Q: What is the target?

A: An antitoxin from Bacillota, or possibly one domain of it.

Q: Here is the target sequence: MRVTSTEVQNNFGKYLALASASEEIIITKNSKDIARLVPCSNVDRVGEECCIYEDEDGLRMTYEEFTKLSEESDKRYELIDGELFLLASPSYAHQRVIAEISGYFHIWFKDKKCRPLTSPFDVTLIKGDNNKNVVQPDILIICDTEKIDEKGKYWGIPTLVVEVLSPSSRKHDMLRKLNLYALTGVKEFWLADTSKKAVYLYNFENKVIEDFITFTNNQTVRSNVFEGLEIPLEDIFII

And the starting binder, a 78-residue minibinder: SEETERMKPLVKALVEAVKNKASESEIKAAAKAVVSQVKTDDDAQRLDNVLVDVLKDEDDWVLMASVLQNIRRELALQ

Here is the predicted structure of the unmutated complex.
């Protein structure tokens, strides 16, 4: 992630925690990269156990290590392709969009079998045979409620996922999520952009982006998976 | 890695072809060149990482979607 020197100065403990979580932190000044905050390498410590290994793609965390971290911490994390992401507190604009979309979903699904949920809520998605990823989508629609275990954990694949971009969102995180949802059996993905007041709707089939539609201005976003589910954009992006 | 350095220019070429609205055959050829580098699960993960690295600097979700769509279609044909 790129962060201004002022932001780091004012929030140093936060960026130390992110760096310790294998987050790449690039410190900028006057729109130029000036420094990098990286975790300490453990390769130089004789007799100390190495808790994180490095490969050609950087520092990675196993699903088992992630599960232990999440159980022992009050912080919210995501794990995508072995990278750990610390979730920041959401902005007002981000929460307003979630509230408006959730309200529409709550009403529409009231007499349906599928159930809308909002974050925080862990969703585990497996790429290929063994690549377990853990995300907390802003909003999700669950149609496979039998995949909820006795502890209330969800092991299924949401039919529809909504992610809301905000100024604090990292583009590479959202690109990884777009790719993850395409590859793991999600059917529809809504990407709501608070700054552009746009909704990008993706449909996935057989690990391919089957369709892609952009909604802007006075348009109405329409689900392809849930016939009749629609929301006017003017009702989503209320200031 | 040497594989990453080989793959990166191919991904950039595909992005430019889509960005410049090249013909469908030109875009397909660029996507095939990228996908030809994908033979193992490690290659597939490397492609995902290179795609994110190249596309993260773009501020155009339509462009990003089109690039990903062309890649995924060609992977499905392999």
């Amino acid at each position: 992630m790129r962060v201004t020197s002022t932001e780091v100065q004012n929030n140093f403990g936060k960026y130390l925690a992110l760096a310790s979580a294998s987050e790449e932190i690039i410190i900028t000044k006057n729109s130029k990269d000036i420094a990098r905050l990286v975790p300490c390498s453990n390769v130089d410590r004789v007799g100390e156990e190495c808790c994180i290994y490095e490969d050609e793609d950087g520092l990675r965390m196993t699903y088992e290590e992630f599960t232990k971290l999440s159980e022992e911490s009050d912080k919210r994390y995501e794990l995508i392709d072995g990278e750990l992401f610390l979730l920041a507190s959401p902005s007002y604009a981000h929460q307003r969009v979630i509230a408006e979309i959730s309200g529409y979903f709550h009403i529409w699904f009231k007499d349906k079998k599928c159930r809308p949920l909002t974050s925080p809520f862990d969703v585990t998605l497996i790429k290929g045979d063994n690549n377990k990823n853990v995300v907390q989508p802003d909003i999700l629609i669950i149609c496979d409620t039998e995949k909820i275990d006795e502890k209330g954990k969800y092991w299924g694949i949401p039919t529809l996922v909504v992610e809301v971009l905000s100024p604090s969102s990292r583009k590479h995180d959202m690109l990884r999520k777009l790719n993850l949802y395409a590859l793991t059996g999600v059917k529809e993905f809504w990407l709501a952009d608070t700054s552009k007041k746009a909704v990008y709707l993706y449909n996935f089939e057989n690990k391919v982006i089957e369709d892609f539609i952009t909604f802007t201005n006075n348009q109405t976003v329409r689900s392809n998976v849930f016939e009749g589910l629609e929301i006017p954009l003017e009702d989503i992006f209320i200031i | 890695s040497e594989e990453t350095e080989r793959m990166k220019p191919l991904v950039k070429a595909l992005v430019e072809a889509v960005k410049n609205k090249a013909s469908e055959s030109e875009i397909k050829a660029a996507a095939k060149a990228v996908v030809s580098q994908v033979k193992t699960d490690d290659d597939a993960q490397r492609l995902d990482n290179v795609l994110v690295d190249v596309l993260k600097d773009e501020d155009d979700w339509v462009l990003m979607a089109s690039v990903l769509q062309n890649i995924r279609r060609e992977l499905a044909l392999q």

Where do they meet?

A: Mainly the binder's third and fourth helices lie against a target helix spanning K171 to L183 and nearby strands, including Y200 to F212. Every structure and binding effect here is a computed, presumably reasonable guess, not a measurement.

Q: Binder Q69 rests on target I209 and hydrogen-bonds to its backbone, while R73 grazes V208 to E210. Would Q69L/R73M strengthen the grip?

A: No, the predicted grip is far weaker. L69 still meets I209 but cannot make the hydrogen bond, and M73 finds no steady partner. The missing bond may matter, though either mutation could contribute.

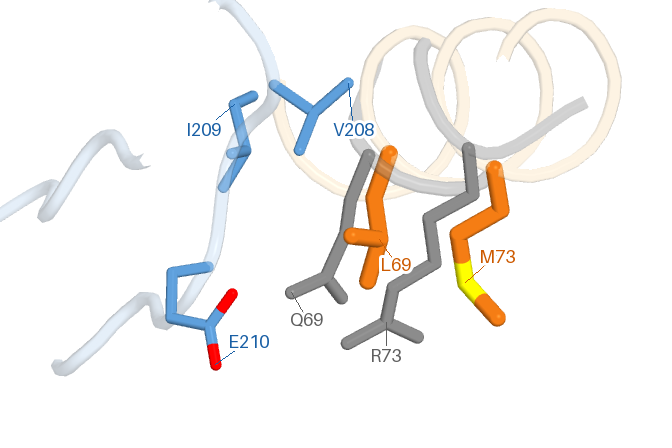
Q69L/R73M near target V208, I209 and E210, with old side chains gray, new ones orange and target residues blue. Throughout, dashed lines are the polar contacts of just the one model drawn; a bond that most other predictions lack is treated as absent in the text.

Q: Binder V62 lies against target F212. Rank V62I/Q69K, which again replaces the glutamine bonded to I209, against the current lead.

A: The lead is predicted to bind more strongly. I62 keeps the F212 contact, and K69 touches I209 and F212, but the backbone bond is again missing, a plausible cause.

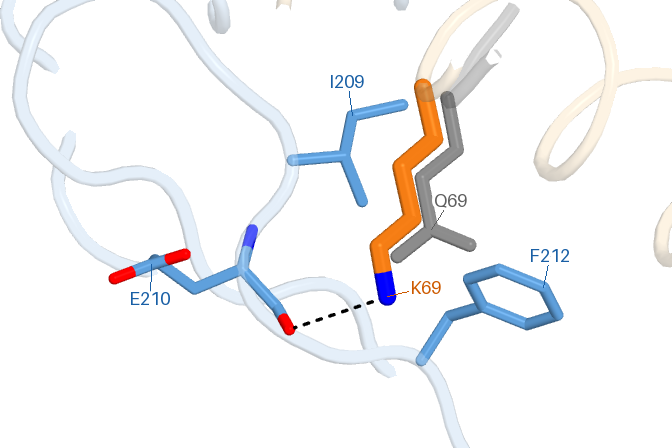
Q69K beside target I209, E210 and F212.

Q: Binder V52 nestles against target H172, L175 and R176, and A76 brushes V208. Is binding gained or reduced with V52W/A76D?

A: Greatly reduced, in the model. W52 keeps only H172, D76 has no steady contact, and binder Q45 and D48 lose hydrogen bonds. Tryptophan may be too bulky here, although the aspartate could share the blame.

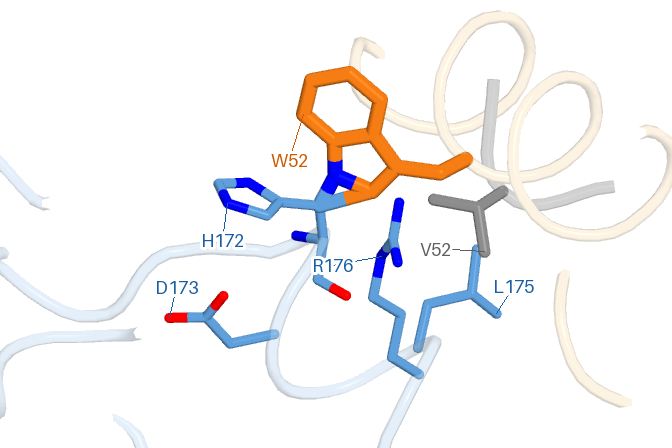
V52W beside target H172, L175 and R176.

Q: Binder D48 forms a salt bridge with target K127 and a hydrogen bond with N179, but sits near negatively charged D81. N49 hydrogen-bonds to target R176. Would D48E/N49W tighten binding?

A: No, predicted binding stays roughly where it was. E48 has the same partners, D81 included, while W49 trades R176 for contact with target D55 and E56. Gains and losses may cancel.

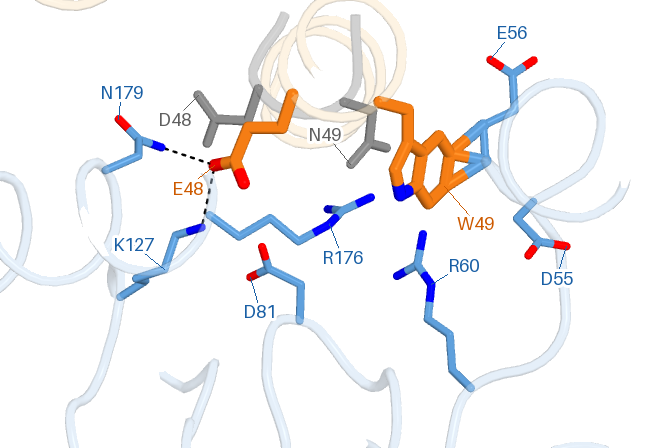
D48E/N49W among target D55, E56, D81, K127, R176 and N179.

Q: Binder L55 leans on target L175, and L68 on L178. How does L55I/L68K rank against the current lead?

A: The lead is expected to bind far more strongly. The mutant cannot be placed with confidence, so its contacts are unknown. Burying a charge against leucine is probably costly, but the isoleucine's effect cannot be separated out.

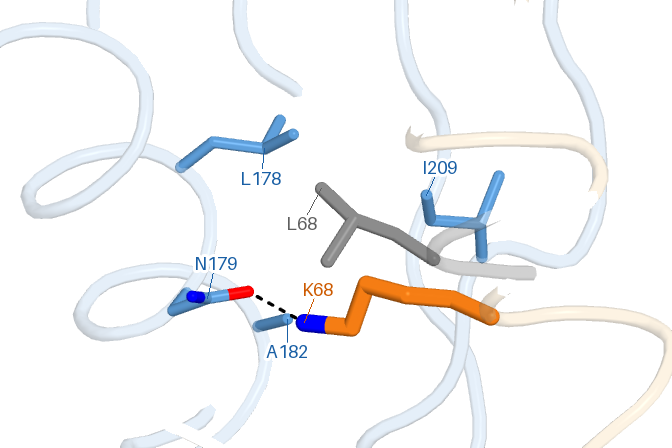
L68K near target L178, N179, A182 and I209.

Q: Back to binder V52, against target H172, L175 and R176. Is binding gained or reduced with V52R alone?

A: The prediction is reduced binding. R52 forms a salt bridge with target E83, but leaves L175 and brings its positive charge near R176. Together with the tryptophan mutant, this suggests large side chains fit poorly here.

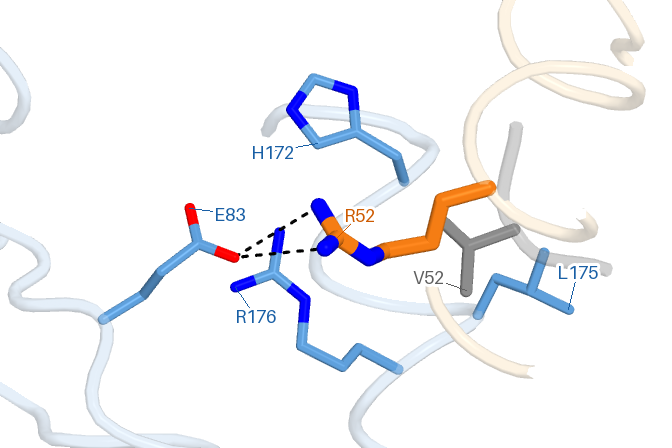
V52R among target E83, H172, L175 and R176.

Q: Binder A65 sits against target Y202 and F212, and R73 skims V208 to E210. Would A65R/R73K improve the hold?

A: No, the modelled hold is far weaker, with no reliable arrangement of the complex. Arginine likely cannot fit where alanine meets those aromatic rings. R73K looks milder, but is not tried alone.

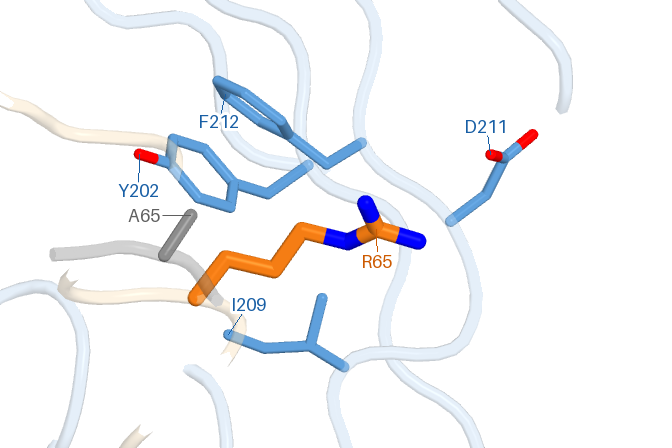
A65R near target Y202, I209 and F212.

Q: Binder E58, in a loop, only grazes target K171. Which binds more strongly, E58D or the current lead?

A: The lead, by prediction. D58 gains a backbone hydrogen bond with K171, while binder W61 loses contact with target L175. The shorter side chain may shift the loop, but the contacts give no clear explanation.

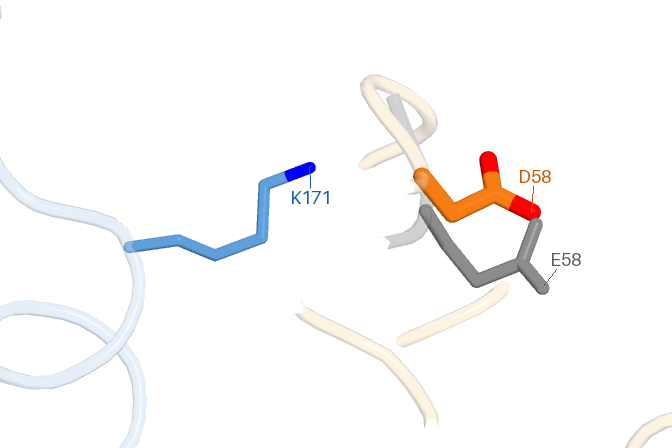
E58D beside target K171.

Q: Binder Q69 still has its bond to the backbone of target I209. Is binding gained or reduced with Q69M?

A: Reduced, the model suggests. M69 touches I209 but makes no hydrogen bond. Leucine, lysine and methionine all lose that bond, and this single mutation is the best evidence that glutamine's amide matters.

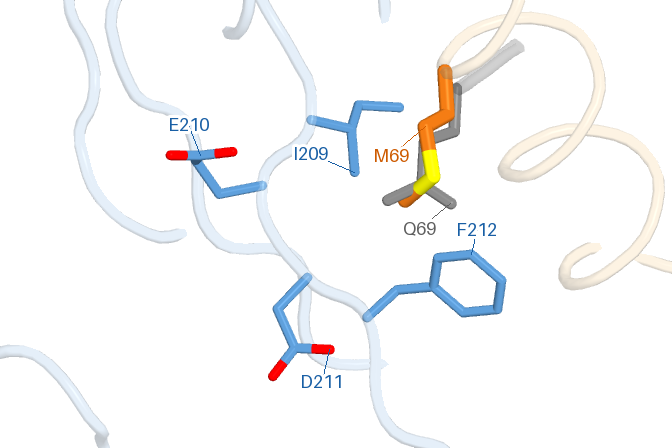
Q69M near target I209, E210 and F212.

Q: Binder D42 has no steady contact, while R72 hydrogen-bonds to target N179 and lies on L183 and V208. Would D42K/R72L strengthen the grip?

A: Yes, predicted binding strengthens, and this becomes the current lead. L72 gives up the hydrogen bond but packs against L183, V208 and I209, while K42 just brushes target D57. Leucine plausibly suits that greasy patch, though neither mutation can be credited alone.

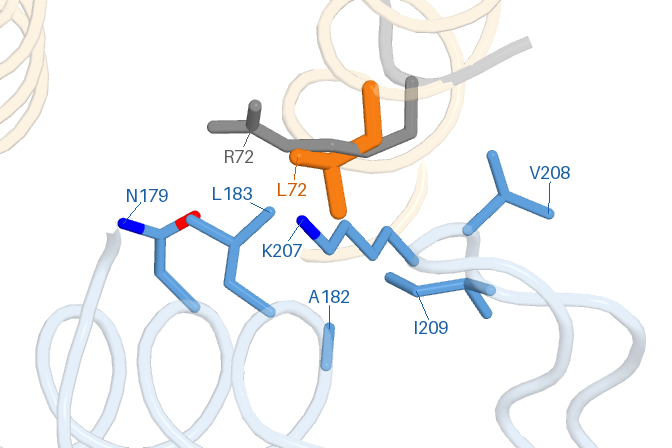
R72L among target N179, L183, V208 and I209.

Q: Binder E3, in the first helix, has no lasting target contact. Rank E3D against the new lead.

A: They look equivalent in predicted binding, so the lead stays. D3 has no steady partner either, as might be expected of a similar residue away from the interface.

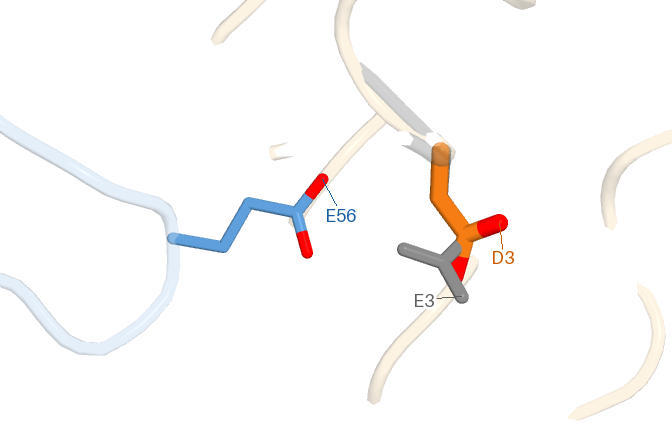
E3D with target E56.

Q: Binder D41 also lacks a steady partner. Is binding gained or reduced with D41E?

A: Gained, in the prediction, and it joins the lead. The longer E41 just reaches target K127, perhaps adding some charge attraction. Binder L55, D59 and W61 gain contacts, but they also do with E3D, so the reason remains uncertain.

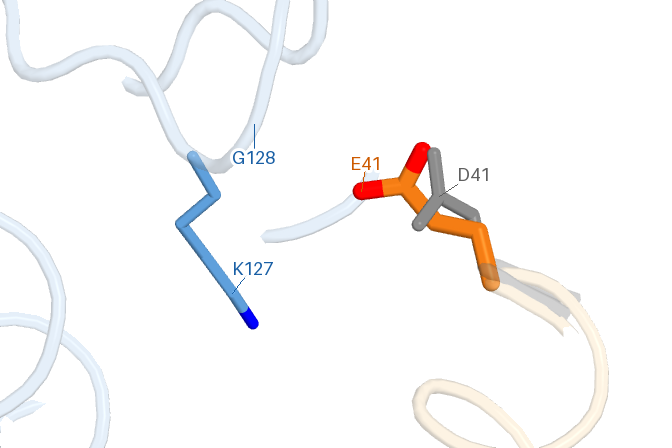
D41E near target K127 and G128.

Q: Binder D48 still pairs with target K127 and N179, close to D81. Would D48M tighten binding?

A: Yes, it is predicted to, and it is carried forward. M48 gives up the salt bridge and hydrogen bond to lie along target L175, R176 and N179. Nonpolar packing and relief from D81's like charge probably outweigh those losses. That fits the earlier glutamate mutant, which keeps the charge and shows no net gain.

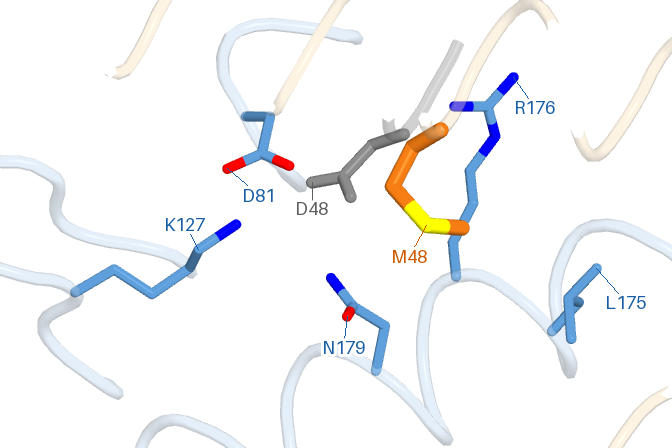
D48M among target D81, K127, L175, R176 and N179.

Q: Binder A76 lightly touches target V208. How does A76S rank against the current lead?

A: Their computed binding is about equal, so alanine stays. S76 touches V208 just as lightly, suggesting either small residue serves at this edge.

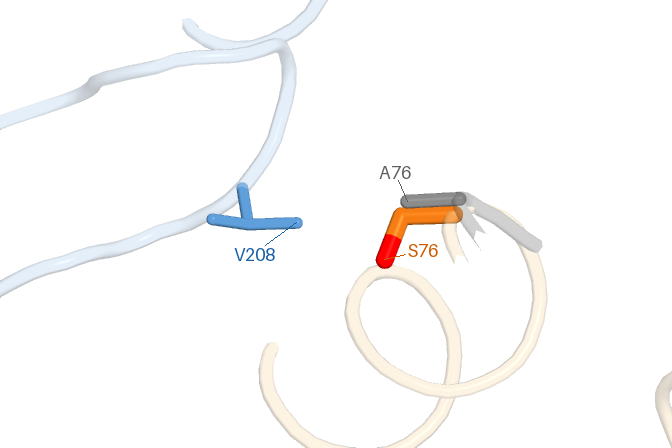
A76S beside target V208.

Q: Binder K56 has a backbone hydrogen bond with target H172. Is binding gained or reduced with K56R?

A: Neither, as modelled, and lysine stays. R56 keeps the bond and adds packing against H172, while binder R46 loses a salt bridge with target E54. A backbone bond probably depends little on which side chain is present.

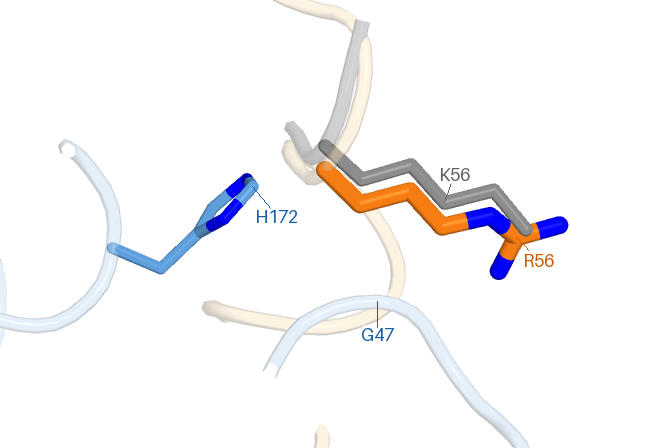
K56R near target H172.

Q: Which design is best overall?

A: The one carrying D41E/D42K/D48M/R72L. It is predicted to bind far better than the start, with a confidently modelled interface.

Its sequence is: SEETERMKPLVKALVEAVKNKASESEIKAAAKAVVSQVKTEKDAQRLMNVLVDVLKDEDDWVLMASVLQNILRELALQ

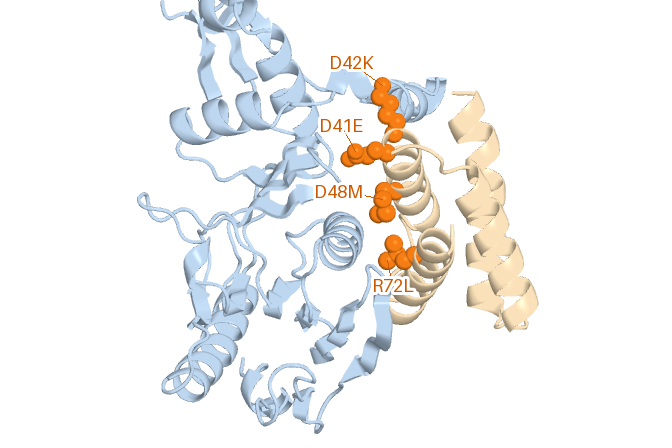
The final complex, with the target pale blue, the binder pale orange and side chains that differ from the start as orange spheres.

Q: What does this target want from a binder?

A: The predictions favor a nonpolar core: binder M48 and compact V52 along the target's H172 to N179 stretch, L68 on L178, small A65 against Y202 and F212, and L72 on L183, V208 and I209. Binder W61, never mutated, packs among target L165, M174, L175, L191 and Y200.

Around that core, they favor Q69 for its bond to the target's I209 backbone, and glutamate at binder positions 41 and 58. Binder D59, also never varied, forms salt bridges with target K171 and K196.

They disfavor an acid at binder position 48, large side chains at 52 and replacing Q69. Charges at 65 and 68 also look worth avoiding, though that evidence comes only from paired mutations.